The target was a DUF2442 domain-containing protein from Pseudomonadota.

Target sequence: MFYIKTIEPNAANYSIKITFSDNVTIIADFKELLEKGVMIALKNPATFNQVQIGHKGRSILWPEQDIDFCADSLRLKFYSSQAA

Starting minibinder: PSMSLEEARRELARAAKEKGPDSKESMEAAKNLIKAAKKALEALAEKKGGMDAEELEEKLRKLESIKSNFRLGLLPNGSVEEMNKKIDEILEN

Modelled complex:
């Protein structure tokens, strides 16, 4: 099981650099997701940058928007692009 | 929490059909479905001989990951149907 050690949001391109407990780093690209549903609220750069690491590093979240993503799902979606 | 698991499934199916699986309505319905599934799982865990705390925590984590997978577009073909199948697998095993 992996947990998130650090996150570095970059609202200029709507990405979040995530480093996991095994020192793997991914770039979670949110540009496409921000056109979808409840995630549209994150298009405000100040809001995007408020992302936090969740309890025990098992998620990232925007608590005021009630938006979260579990670490395993983020790694699943974005890790393959880094390996390529 | 008054919404039954079955009501939550119907709500998601309707939202996805009417507004699309990427809509705000579908994502809220999916969140509510996972909330209902977690409550059903917790009720199962309260049964005598149901499951221990480690097993319950693992299953709750799996339910939460299904929500995130739906939001991230990771559920293949007919996302609603796959979400329901994965929930059923967790609640039955």
């Amino acid at each position: 099981m992996f947990y998130i050690k650090t996150i570095e949001p970059n609202a200029a391109n709507y990405s979040i650099k995530i480093t996991f407990s095994d020192n793997v780093t991914i770039i979670a690209d949110f540009k496409e997701l921000l056109e979808k549903g409840v995630m549209i609220a994150l298009k405000n750069p100040a809001t995007f940058n408020q992302v936090q690491i969740g309890h025990k590093g098992r998620s990232i979240l925007w608590p005021e928007q009630d938006i979260d993503f579990c670490a395993d799902s983020l790694r699943l979606k974005f890790y393959s692009s880094q390996a390529a | 929490p008054s919404m039954s698991l079955e009501e939550a499934r119907r709500e998601l199916a309707r939202a996805a059909k009417e507004k699309g699986p990427d809509s705000k309505e579908s994502m809220e319905a999916a969140k509510n479905l996972i909330k209902a599934a977690k409550k059903a799982l917790e009720a199962l865990a309260e049964k005598k001989g149901g499951m221990d705390a480690e097993e319950l925590e693992e299953k709750l984590r799996k339910l939460e990951s299904i929500k995130s997978n739906f939001r991230l577009g990771l559920l293949p073909n007919g996302s609603v149907e796959e979400m329901n199948k994965k929930i059923d697998e967790i609640l039955e095993n």

Nothing was measured experimentally: all structures and binding outcomes are computational predictions.

Given K24P, the model expected weaker binding than for the starting design, which served as the reference. Lysine and proline at this site in the binder's second helix both rested against target G37 and V38. However, binder M27 lost touch with target K36 and G37, and binder L72 with target L33. Proline constrains the backbone and may have shifted the helix.

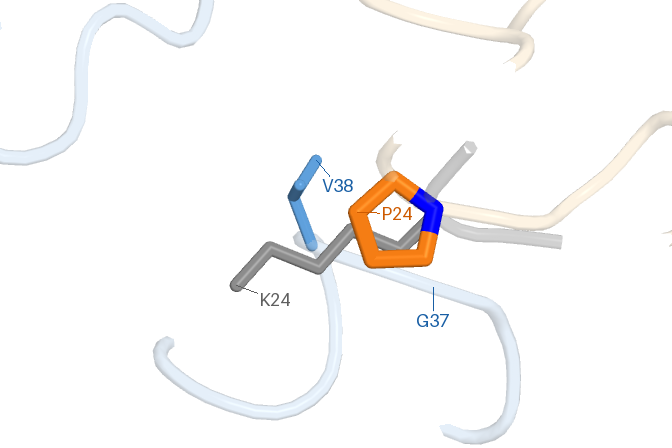
K24P beside target G37 and V38, with the old side chain gray, the new one orange and target residues blue. In every panel, a dashed line is a polar contact in that particular model; the discussion ignores those that don't recur across predictions.

In a word, the prediction for K24L was neutral. Leucine covered target G37 and V38 just as lysine had, suggesting that the positive charge was dispensable. The reference stayed unchanged.

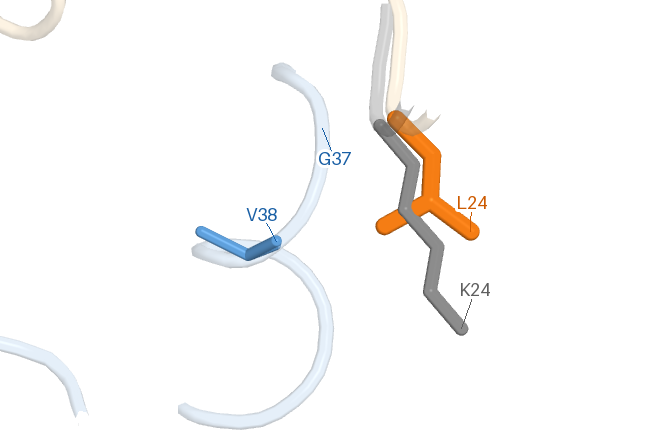
K24L with target G37 and V38.

R61Y, in the binder's third helix, far outperformed the reference in predicted binding. Arginine had touched target M1 while holding its positive charge near target R58. Tyrosine instead lay against target R58, C70 and D72 and hydrogen-bonded to the D72 backbone. Binder S65 also gained contact with target C70, and binder S68 with target F69. The swap probably relieved repulsion while supplying a broad ring and a well-placed hydroxyl. This candidate became the reference.

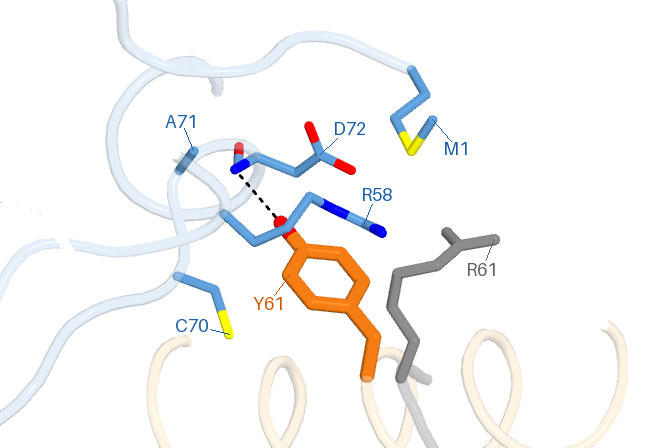
R61Y with target M1, R58, C70, A71 and D72.

The N69D swap, in the same helix, left predicted affinity about where it was. Aspartate has nearly the shape of asparagine and preserved the hydrogen bond to target S73, apparently tolerating the added charge. It was not carried forward.

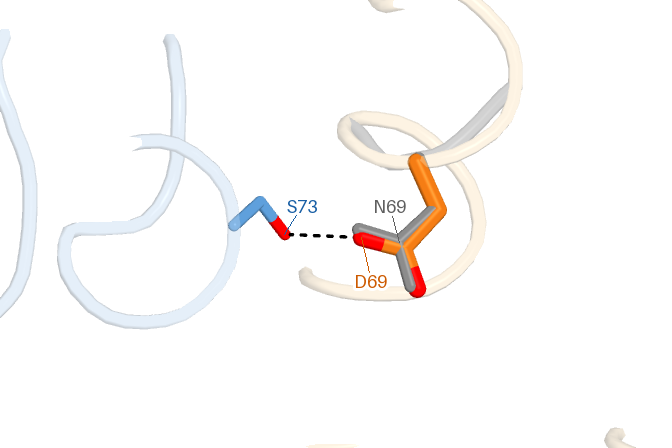
N69D with target S73.

Per the model, L44I probably did little to affinity. Neither leucine nor its isomer made a lasting contact with the target from this part of the second helix, and the reference kept leucine.

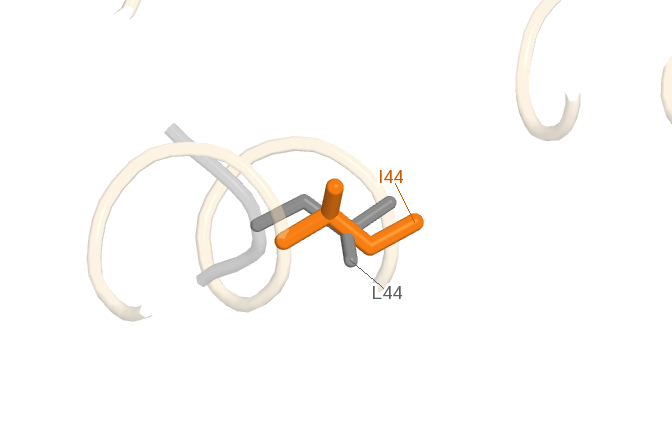
L44I, with no target residue near enough to be drawn.

With L72M on the binder, computed affinity roughly matched the reference. Leucine, in the third helix, nestled among target L33, F69, S73, L74 and K77, and its backbone hydrogen-bonded to K77. Flexible methionine retained all of this and also reached target F78. The largely hydrophobic pocket seemed to accept either side chain, and leucine stayed.

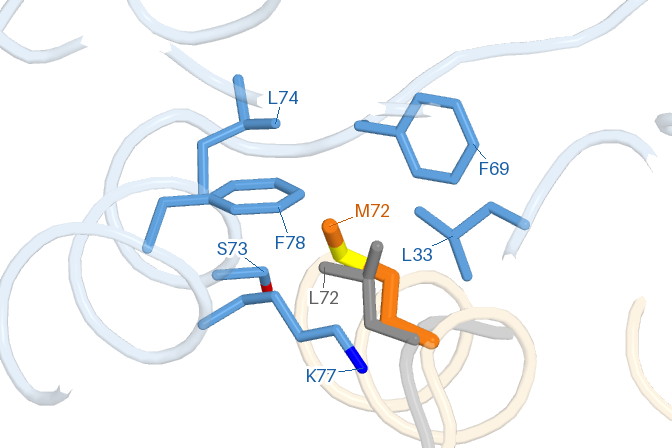
L72M among target L33, F69, S73, L74, K77 and F78.

Given D22W, the model expected diminished binding. In this binder loop, tryptophan preserved both the contact with target K36 and the backbone-to-backbone hydrogen bond with target G37, and binder E57 even gained a salt bridge to target R58. The contacts did not explain the decline, although an acid may simply suit a neighboring lysine better.

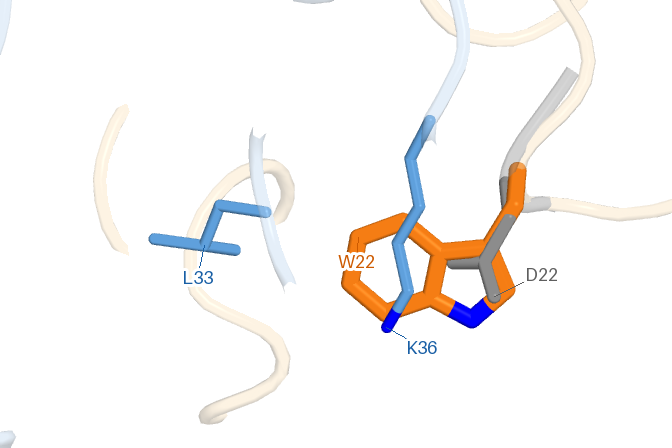
D22W near target L33 and K36.

The forecast for S65V could be summed up as neutral. Valine, in the third helix, still touched target C70, but the backbone hydrogen bond from this position to target S73 disappeared, as did the bond from binder Y61 to the target D72 backbone. Either those bonds contributed little or the more hydrophobic side chain compensated. Serine was retained.

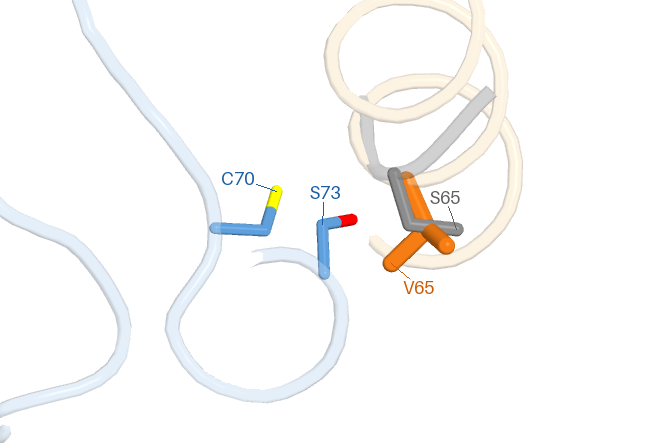
S65V with target C70 and S73.

Y61I underperformed the reference in predicted binding. Tyrosine's contacts with target R58, C70 and D72, including its hydrogen bond, gave way to a mere brush with target M1 and R58. Binder S65 and S68 also lost the packing they had gained alongside tyrosine. Hydrophobicity alone seemed insufficient here without the ring's reach.

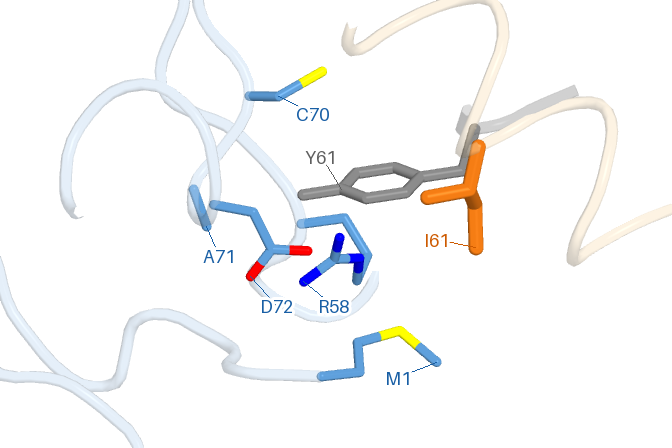
Y61I with target M1, R58, C70, A71 and D72.

The L74A swap compromised predicted affinity. From the loop after the third helix, binder L74 had leaned on target L76 and K77, whereas alanine was too short to maintain any contact. A new hydrogen bond from binder Y61 to the target R58 backbone apparently could not repay that lost packing.

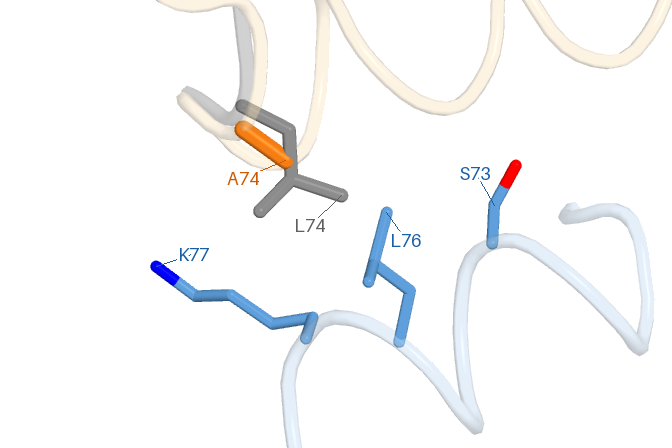
L74A near target S73, L76 and K77.

According to the model, Y61E probably lowered affinity. Glutamate formed a salt bridge with target R58 but gave up tyrosine's packing on R58, C70 and D72 and its hydrogen bond. Taken with the arginine and isoleucine results, this suggested that covering the patch mattered more than complementing its charge.

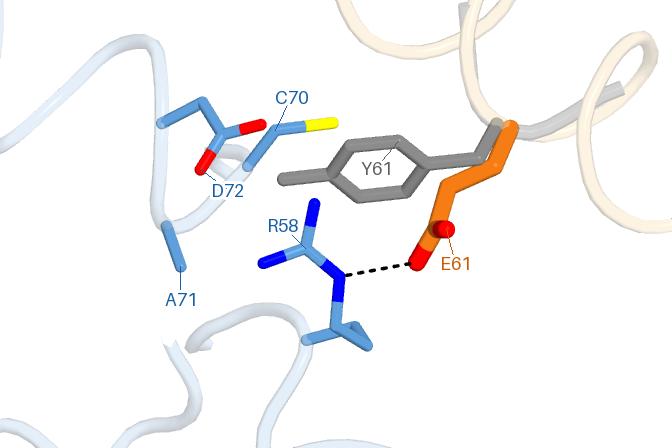
Y61E with target R58, C70, A71 and D72.

For the candidate carrying L72W, computed affinity fell far below the reference. Tryptophan reached target F30 and F78 but lost the contact with target S73 and the backbone hydrogen bond to target K77. Farther away, binder D22 lost its bond to target G37, and binder M27 separated from target G37 and M39. The rigid indole may have been too bulky, displacing the binder.

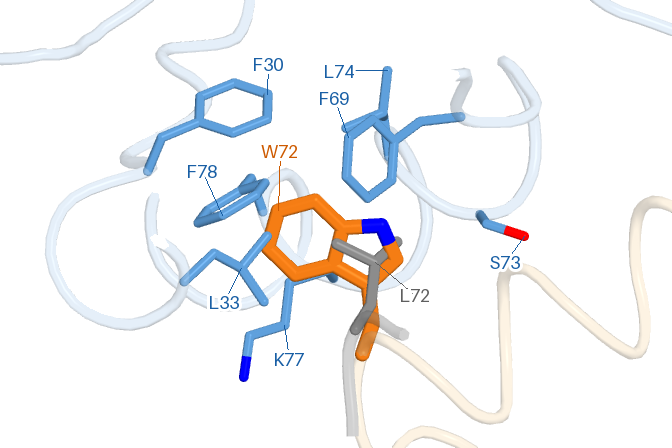
L72W among target F30, L33, F69, S73, L74, K77 and F78.

Given E64R, the model expected weaker binding. Glutamate in the third helix had sat near the like-charged target D68, so an arginine might have paired with that residue. Yet it only grazed target S59, D68 and C70, and binder S65 lost its backbone hydrogen bond to target S73. No salt bridge formed, and the long side chain may have fitted poorly.

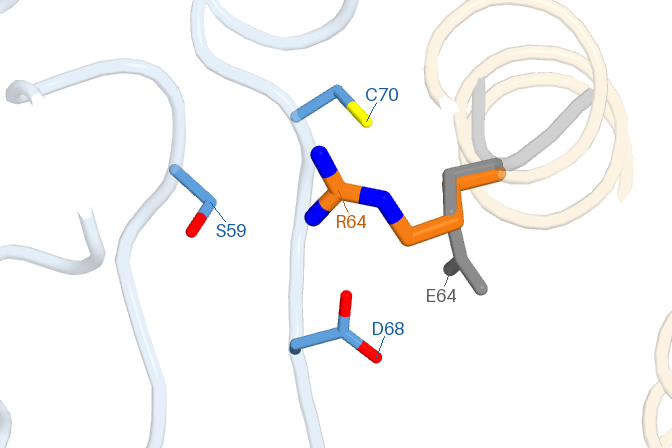
E64R with target S59, D68 and C70.

For E64D, the one-word prediction was neutral. The shorter acid no longer sat close to target D68 and made only glancing contact with target C70. Repulsion at this position therefore seemed a minor cost, and glutamate remained.

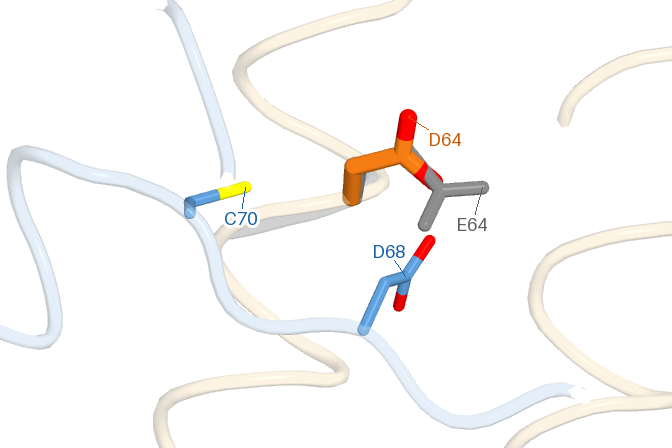
E64D with target D68 and C70.

S68Q trailed the reference by a wide margin in predicted binding. Serine, in the third helix, had fitted against target F69 and C70 and hydrogen-bonded to the C70 backbone. With glutamine, the model could not place the binder reliably, so the new contacts were uncertain. A plausible reading was that this close approach to the target's strand left room only for a small residue.

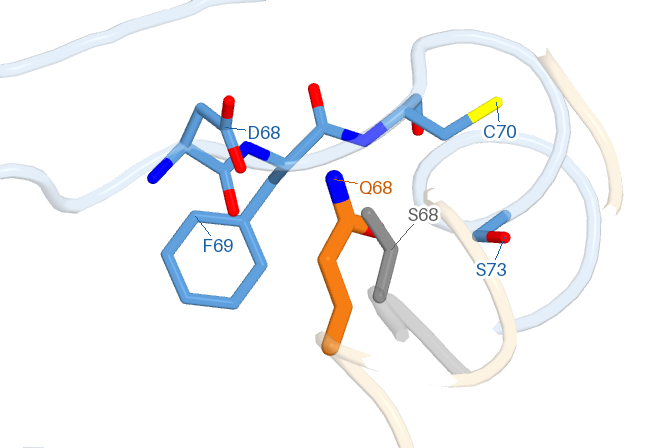
S68Q with target D68, F69, C70 and S73.

The M27V swap reduced predicted affinity. Methionine had stretched from the second helix across target K36, G37, V38 and M39, while short, branched valine held on to none of them. Binder D22 and R71 also lost hydrogen bonds to the target backbone at G37 and D68, and binder S68 left target F69. Methionine's length probably helped seat the wider interface.

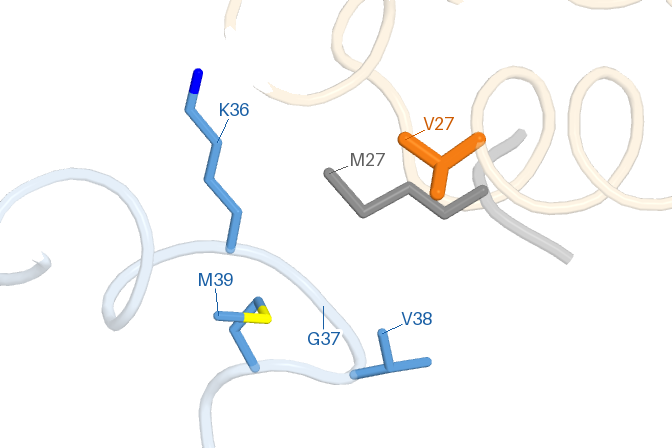
M27V near target K36, G37, V38 and M39.

Per the model, K31E probably lowered affinity sharply. Lysine in the second helix had formed a salt bridge with target D66, whereas glutamate only skimmed target V38. Binder D22 lost its hold on target K36 and G37, and binder M27 on G37, although binder R71 and L74 picked up target M39 and S73, respectively. Turning attraction into repulsion likely unsettled this side of the interface.

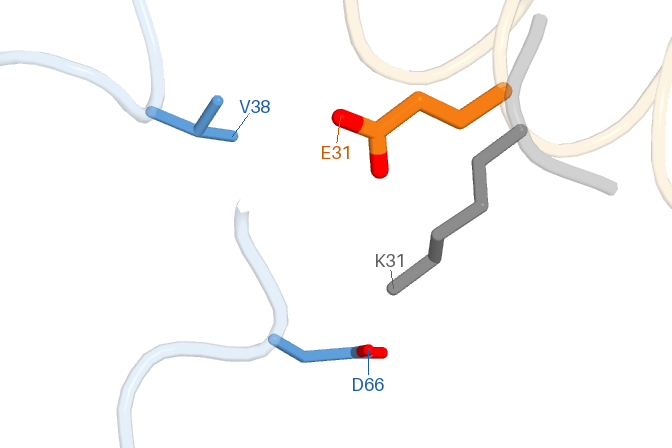
K31E with target V38 and D66.

With R71M on the binder, computed affinity rose above the reference. Methionine, in the third helix, kept arginine's packing on target F69 but gave up its hydrogen bond to the target D68 backbone. Meanwhile, binder K31 gained a hydrogen bond to the target D66 backbone. A nonpolar side chain may have suited the phenylalanine better and cost less to shield from water. This candidate became the reference, now carrying R61Y/R71M.

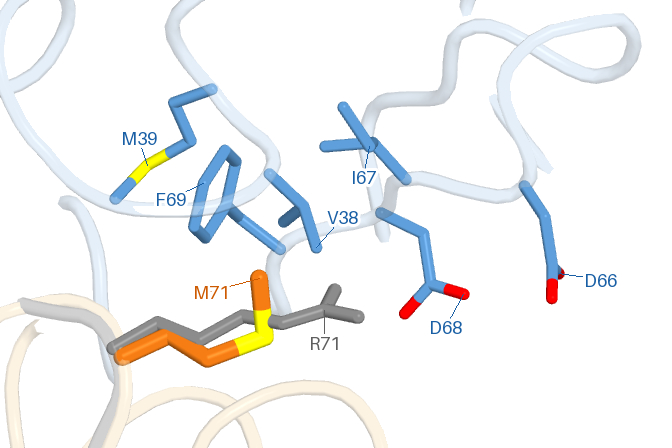
R71M with target V38, M39, D66, I67, D68 and F69.

Given L72W on this new reference, the model expected greatly diminished binding. Tryptophan again reached target F30 and F78 and left target S73, but this time the backbone bond to target K77 survived. Binder M27, E57 and E64 gained contacts with target L33, H55 and C70, respectively, while binder D22 came away from target K36 and G37, and binder K24 from G37. Both tryptophan candidates thus disturbed the binder's grip around G37, pointing to excess bulk as the shared problem.

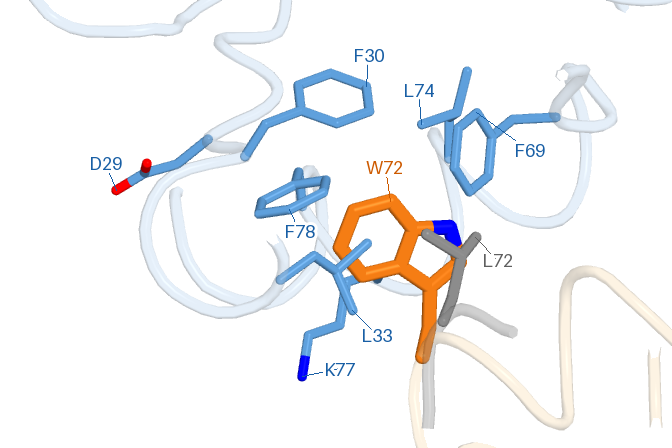
L72W in the R61Y/R71M binder, among target D29, F30, L33, F69, L74, K77 and F78.

The best design overall was R61Y/R71M, with a confidently modelled interface and far better predicted binding than the start.

Final binder: PSMSLEEARRELARAAKEKGPDSKESMEAAKNLIKAAKKALEALAEKKGGMDAEELEEKLYKLESIKSNFMLGLLPNGSVEEMNKKIDEILEN

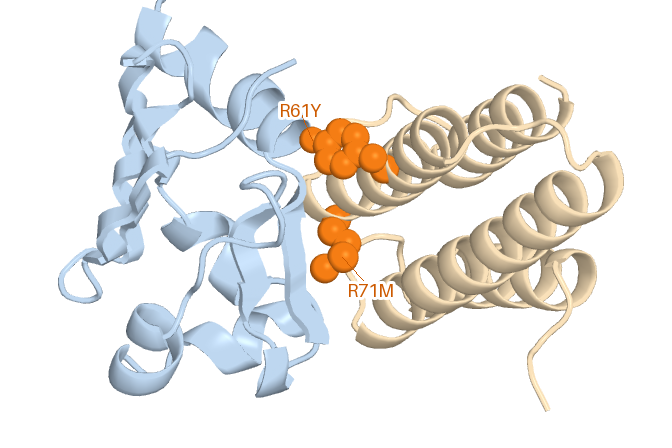
The final complex, with the target pale blue, the binder pale orange and the side chains changed from the start as orange spheres.

Along the binder's third helix, the predictions favored tyrosine at 61 to cover target R58, C70 and D72, a small serine at 68 against the target backbone at C70, and methionine at 71 on target F69. Position 72 needed a medium-sized hydrophobic residue, leucine or methionine, and the leucine at 74 supplied useful packing on target L76 and K77. Across the rest of the interface, they favored aspartate at binder position 22 beside target K36, a long methionine at 27 over target K36 to M39, and a positive lysine at 31 facing target D66.

The model tolerated leucine at binder position 24, isoleucine at 44, aspartate at 64 or 69, and valine at 65. It disfavored proline at 24, tryptophan at 22, arginine at 64, replacing the tyrosine at 61, and shortening the side chains at 27 or 74. The swaps most to be avoided, by these predictions, were reversing the charge at 31 and putting glutamine at 68 or tryptophan at 72, where the target appeared to have little room to spare.